Scientist: This site poses a mixed chemical problem. Greasy target residues such as F25, L51, I55, V74 and F102 need covering, yet charges of both signs surround them: K28, R77 and K80 against E30, E78 and E117. The target is a copper-binding protein from Pseudomonadota, and the sequence shown may be one domain of it. The binder is a 64-residue minibinder with three helices. Both sequences, numbered along each chain:
Target: MKILALLLLITFSAKAESRDFVCYFEKKSEVMKDFSTEEQTTESNNSNKELIQIIGAPVSVMVGKSELIYRVKVYNRENKLIFKIIEANDQSIIGWNEEQKFSTFFSLEKQTMVFTELLSGDHVAAYFYSCMRVSS
Starting binder: SYEEYREREKKEFKKLYRKLKREEEGSEESEEEEEEIEALVESLSDSEFDSMLLALKIFYLFNN

Here is the predicted structure of the unmutated complex.
Amino acid sequence: MKILALLLLITFSAKAESRDFVCYFEKKSEVMKDFSTEEQTTESNNSNKELIQIIGAPVSVMVGKSELIYRVKVYNRENKLIFKIIEANDQSIIGWNEEQKFSTFFSLEKQTMVFTELLSGDHVAAYFYSCMRVSS
Amino acid sequence: SYEEYREREKKEFKKLYRKLKREEEGSEESEEEEEEIEALVESLSDSEFDSMLLALKIFYLFNN
Repeated sequence: MKILALLLLITFSAKAESRDFVCYFEKKSEVMKDFSTEEQTTESNNSNKELIQIIGAPVSVMVGKSELIYRVKVYNRENKLIFKIIEANDQSIIGWNEEQKFSTFFSLEKQTMVFTELLSGDHVAAYFYSCMRVSS
Repeated sequence: SYEEYREREKKEFKKLYRKLKREEEGSEESEEEEEEIEALVESLSDSEFDSMLLALKIFYLFNN
């Protein structure tokens, strides 16, 4: 029986297909049981632009076969938030992070991404991004 | 209430930002630094605050 040859074929065929994006934060919206969100129209305070470039810089998003990975860079350090893909097609990707109770909806058609955070059972926060595909 | 929620977020921001300052700049904790950090938080727009807090949370709290 050629189990070793089959395993080698599986590893060769497991080469991940990935798509890379740079995403820009647009806004956070939230709903609480006894409160309604107001639209935010105020632009940034210029006194903090240098700090925003360090922390709030555009983030990278990688869409792999089974995971969507959101990477944040602070100074020269990088960390990530991993979403397991639970549904994907050529128009959208739905992901879930069990540890942090975050979901994501990435629209490939519109090149937008939203994270949804459940905070206390009566409080939901959504974080909206505009994305651009980069060469991979 | 929303005000109580935002106060908790400001406290978390300050905690994580102090951690960042210590790690990157070797800063020492002081009452002067605390006042500077509070002034920073008050100067941020809502959008700036929200994006920066999420980045800090991913960097420090959501990582394995």

Colleague: Every structure and every verdict we discuss is a computer prediction, and nothing here has been measured. In the starting model, helix 1 of the binder offers Y5, L20 and several glutamates, while helix 3 lays L54, I58, F59 and F62 over the greasy patch.

Scientist: Take helix 1 and helix 3 together: Y5N, E9Y and D50Q. How does that variant fare?

Colleague: Y5N, E9Y and D50Q together are disfavored by the calculation, so the start remains the running best. There, binder Y5 hydrogen-bonds to target K28 and E30 and lies against L119 and H123, E9 forms a salt bridge with K28, and D50 sits against F25 and K28. The variant has no reliable modelled pose, so its new contacts can't be read. One plausible factor is that two negative charges near K28 are gone, but the three swaps can't be separated.

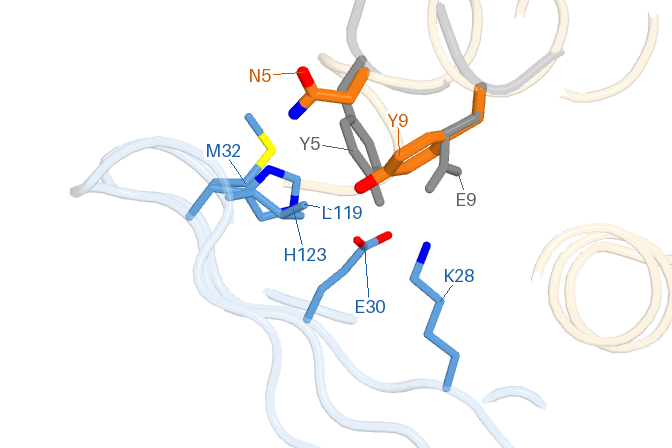
Y5N and E9Y laid onto the earlier design's pose, with old side chains in gray, new ones in orange and target residues K28, E30, M32, L119 and H123 in blue. Only one of the repeated predictions is pictured each time, with dashes for its possible hydrogen bonds; the text follows the consensus of the predictions, so the two can differ.

Scientist: Next, E9A and L20I in helix 1, with L54M in helix 3?

Colleague: That trio, E9A, L20I and L54M, is a poorer predicted binder and is dropped. E9A removes the partner of target K28. L20 normally fills a space by I55, V74 and Y75, and L54 rests on F102 and Y127. L20I and L54M both stay hydrophobic, so the lost charge may matter more, though the model doesn't settle on a pose that could show it.

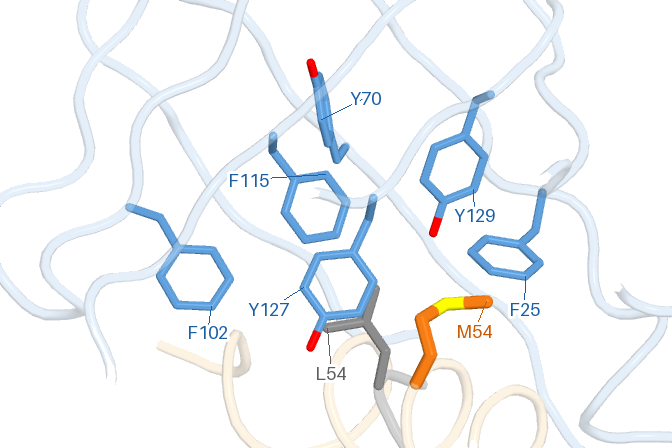
L54M, with target residues F25, Y70, F102, F115, Y127 and Y129.

Scientist: And E9Y with L20K in helix 1, plus N63T near the C-terminus?

Colleague: E9Y, L20K and N63T together are predicted to be strongly deleterious, and the running best stands. L20 is the binder's greasy contact with target I55, V74 and Y75, and lysine would bring a charge there. That is a likely contributor, but E9Y also gives up the salt bridge to K28. N63 has only marginal contact with N79 and K80. Again, no dependable pose emerges.

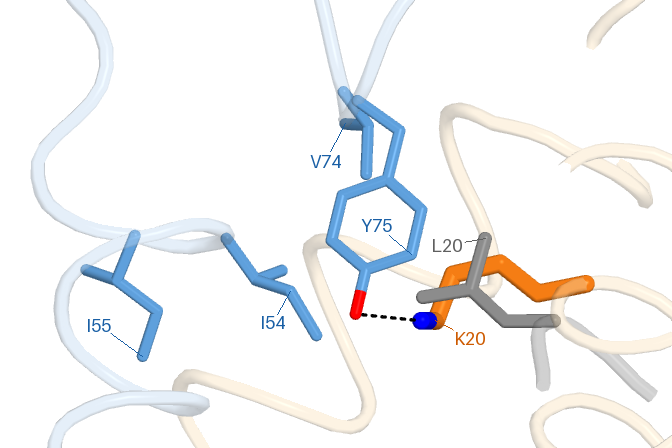
L20K, with target residues I54, I55, V74 and Y75.

Scientist: A single swap now: Y60E, late in helix 3.

Colleague: Y60E underperforms in silico and isn't kept. In the running best, binder Y60 only grazes target R77. Glutamate's charge should suit an arginine, so simple charge matching doesn't explain the result, and the variant's pose is too uncertain to help.

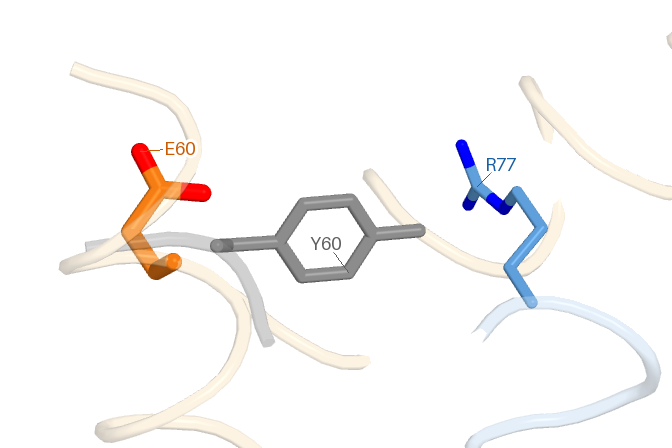
Y60E, with target residue R77.

Scientist: What about R6E, near the start of helix 1?

Colleague: R6E is predicted to be neutral, so the running best is unchanged. Binder R6 sits uncomfortably near target K28, positive against positive. E6 instead comes near E38, negative against negative. Trading one like-charge pair for another probably accounts for the lack of gain.

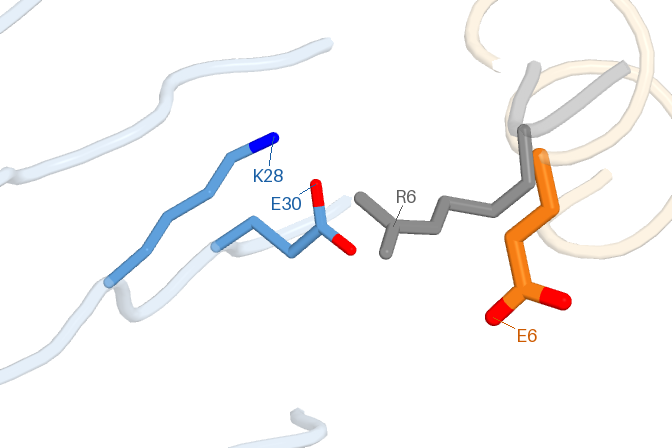
R6E, with target residues K28 and E30.

Scientist: Then three swaps along helix 1: Y17F, E23Y and E24A.

Colleague: With Y17F, E23Y and E24A, the variant is a poorer predicted binder, and it goes no further. F17 still touches target I55 but loses L51. E23 and E24 both form salt bridges with R77 beforehand; afterwards Y23 merely lies against R77, and A24 keeps only Y75. Losing both negative partners of R77 is a reasonable suspect, though Y17F came along too.

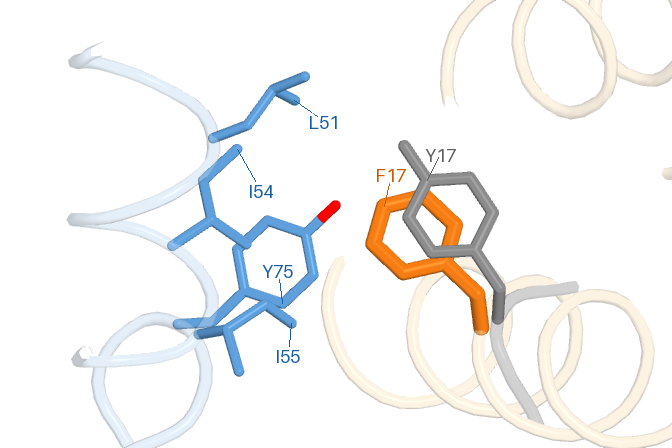
Y17F, with target residues L51, I54, I55 and Y75.

Scientist: F62Y, near the end of helix 3?

Colleague: F62Y outperforms the running best in silico by a wide margin and replaces it. Binder F62 packs against target L81, Q100 and F102. Y62 keeps L81 and F102, and adds contact and a hydrogen bond with E117. The likely reason is that tyrosine stays aromatic while giving a polar partner to a charged residue beside the greasy patch. The neighboring N64 also gains hydrogen bonds to K80 and I82.

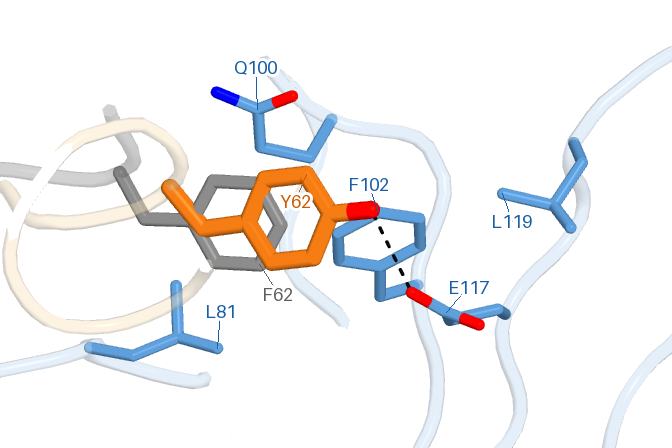
F62Y, with target residues L81, Q100, F102, E117 and L119.

Scientist: With Y62 in place, S47Q at the start of helix 3?

Colleague: S47Q makes essentially no difference to the calculation, so the running best keeps S47. That serine hardly reaches target F25 and E26. Q47 lies against F25, and its side chain hydrogen-bonds to the backbone of both residues. Those extra contacts bring no predicted gain by themselves.

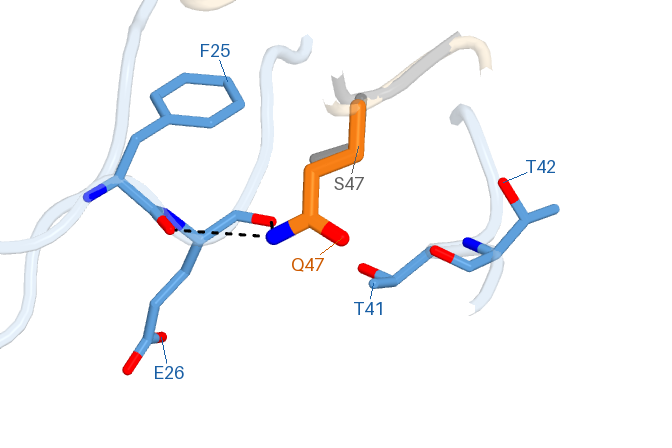
S47Q, with target residues F25, E26, T41 and T42.

Scientist: And S47Q again, now joined by L54I and A55N in the same helix?

Colleague: S47Q, L54I and A55N together are favored by the calculation, and all three are carried forward. Q47 touches target F25 and T42 and hydrogen-bonds to the backbone of E26. I54 keeps L54's contacts with F115 and Y127. A55 has little contact, whereas N55 hydrogen-bonds to the backbone of I55 and A57 and touches V72. Since S47Q alone is neutral, the gain probably needs L54I, A55N or the combination; nothing isolates which.

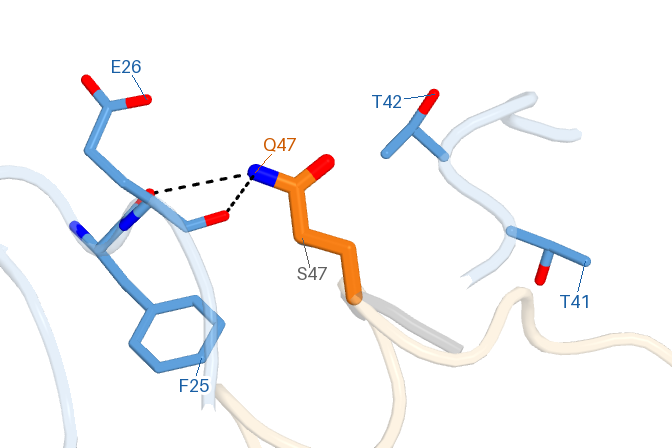
S47Q within the triple variant, with target residues F25, E26, T41 and T42.

Scientist: On that new background, S43H in helix 2?

Colleague: S43H is predicted to be neutral and isn't adopted. Binder S43 hydrogen-bonds to target N48, while H43 scarcely meets it. Some of D46's hydrogen bonding to T41 disappears as well. The contacts suggest a loss that the prediction doesn't register.

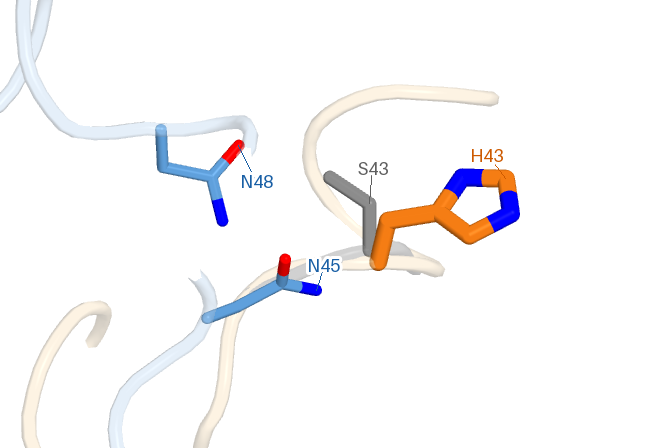
S43H, with target residues N45 and N48.

Scientist: L40F in helix 2, with E48M and Y60R in helix 3?

Colleague: L40F, E48M and Y60R make a far poorer predicted binder, so the running best holds. F40 still packs against target L51. E48 gives up a hydrogen bond to S44 and contact with I52, and M48 touches the target's S47 instead. Y60, which hydrogen-bonds to R77 in this background, becomes an arginine with no lasting contact. Placing positive charge near R77 may hurt, but the trio doesn't prove it.

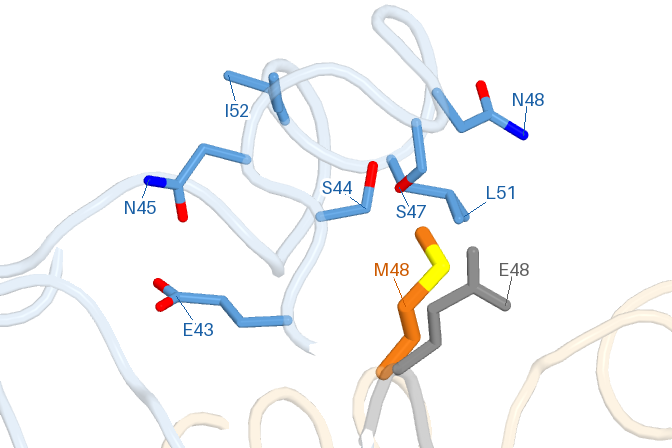
E48M, with target residues E43, S44, N45, S47, N48, L51 and I52.

Scientist: Y5L in helix 1, with D46A and Y60P in helix 3?

Colleague: Y5L, D46A and Y60P together are heavily disfavored by the calculation and are left out. L5 keeps target M32 but loses the hydrogen bonds to K28 and E30. D46 makes several hydrogen bonds with T41, and A46 has almost no contact there. P60 loses the bond to R77. Proline also tends to disrupt helices, a probable handicap, but the blame can't be divided.

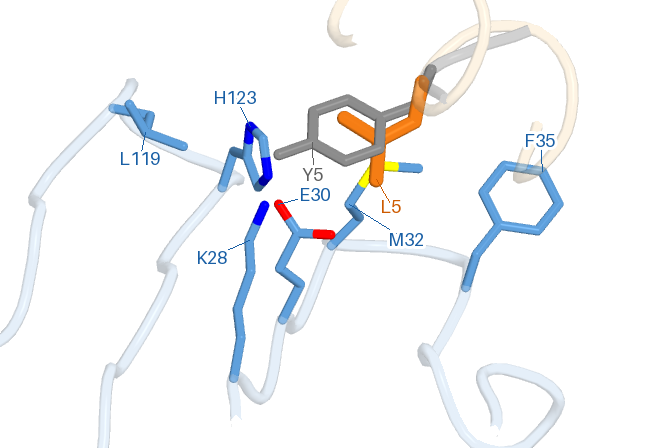
Y5L, with target residues K28, E30, M32, F35, L119 and H123.

Scientist: L40F alone?

Colleague: L40F alone leaves the prediction about level, and L40 stays. Leucine packs against target L51; phenylalanine does too and adds N46. Nearby, S43 and L44 lose their contacts with N48. The greasy character is preserved, which may be why the swap is tolerated.

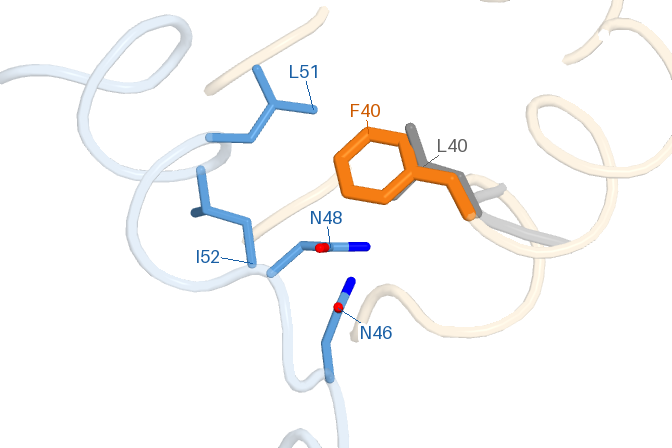
L40F, with target residues N46, N48, L51 and I52.

Scientist: Larger side chains next: L20W in helix 1 and I54W in helix 3, with E48S.

Colleague: L20W, E48S and I54W together underperform in silico, so none is retained. W20 gains target L51 but loses Y75. W54 touches more residues than I54, adding F102 and E117. S48 hydrogen-bonds to E43 instead of S44. More contact doesn't mean a better prediction here; the bulk of the tryptophans may be poorly accommodated, though the contacts don't show it.

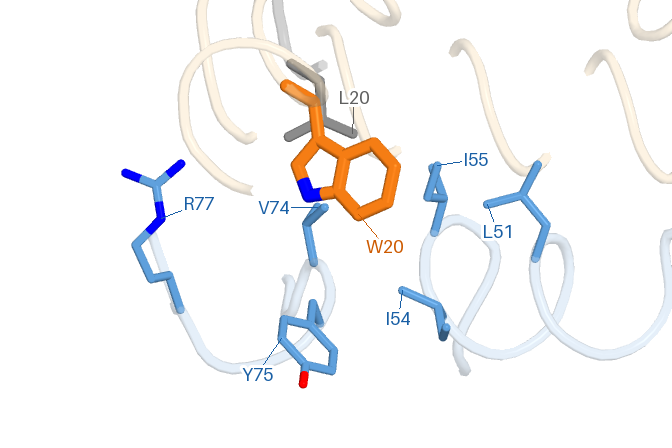
L20W, with target residues L51, I54, I55, V74, Y75 and R77.

Scientist: L40V in helix 2, with E48Q and S51M in helix 3?

Colleague: L40V, E48Q and S51M come out about even with the running best, which is kept. V40 still meets target L51. Q48 keeps I52 but loses S44, and M51 adds G56 to S51's contact with F25. Some of D46's hydrogen bonds to T41 vanish. Gains and losses may offset each other.

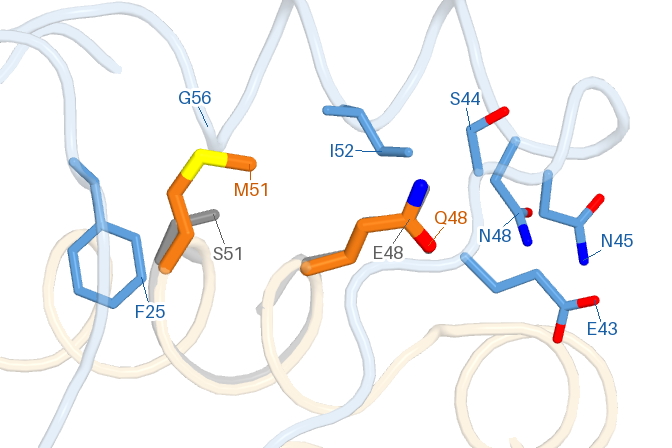
E48Q and S51M, with target residues F25, E43, S44, N45, N48, I52 and G56.

Scientist: E9D and E23V in helix 1, with L61V in helix 3?

Colleague: E9D, E23V and L61V are predicted to be badly deleterious together, and the running best survives. D9 keeps the salt bridge with target K28, so that contact isn't what fails. V23 can't replace E23's salt bridge with R77, a probable cost. L61V changes little at Q100. The whole pose also shifts, and Y5 loses its hydrogen bonds to K28 and E30.

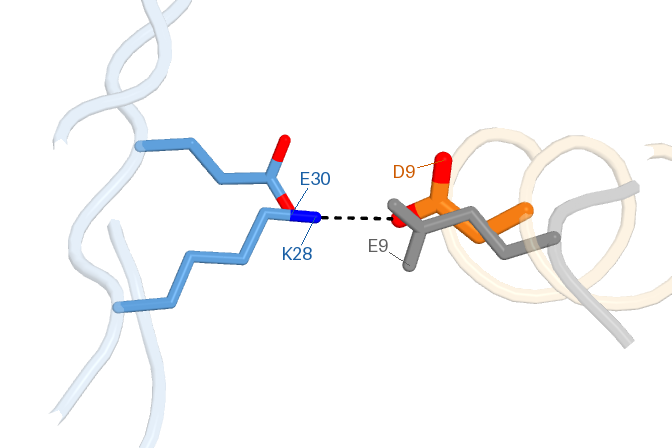
E9D, with target residues K28 and E30.

Scientist: And E36A in helix 2?

Colleague: E36A is predicted to be neutral, so E36 remains. Neither side chain has a lasting contact with the target, which fits the flat result.

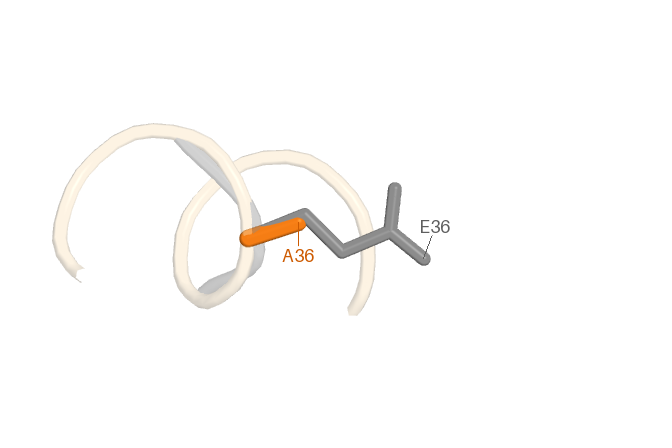
E36A, with no target residue close enough to be drawn.

Scientist: So which design stands at the end?

Colleague: The overall best carries F62Y, S47Q, L54I and A55N, and is a far better predicted binder than the start.
Final binder: SYEEYREREKKEFKKLYRKLKREEEGSEESEEEEEEIEALVESLSDQEFDSMLINLKIFYLYNN

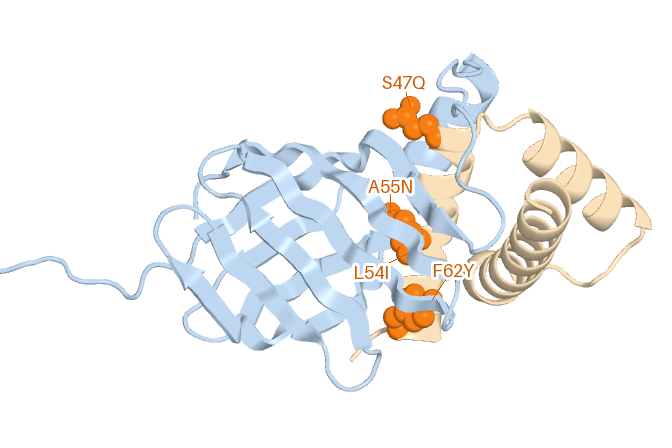
The whole final complex, with the target in pale blue, the binder in pale orange and the side chains that differ from the start as orange spheres.

Scientist: What does this target want from a binder?

Colleague: The predictions favor an aromatic residue with a hydroxyl at binder position 62, beside target F102 and E117. F62Y is the clearest lesson, because it was a single swap.

Around it, they favor greasy side chains facing the greasy patch: leucine at 20, and isoleucine at 54 as part of the winning trio. Lysine or tryptophan at 20, and methionine or tryptophan at 54, appear only in losing groups, so the warning against them is tentative. Position 40 accepts leucine or phenylalanine, and valine within a neutral group.

Toward K28 and R77, negative side chains at 9, 23 and 24 look worth keeping, though every test there was mixed with other swaps. Tyrosine at 5 and 60 also looks valuable; at 60, glutamate loses even alone. Polar Q47 and N55 suit the target's exposed backbone, but their benefit is shown only together with I54.

What to avoid, tentatively, is charge against the greasy patch, lost partners for K28 and R77, and proline in helix 3. Nor is a longer contact list enough: S47Q alone gains contacts without a better prediction.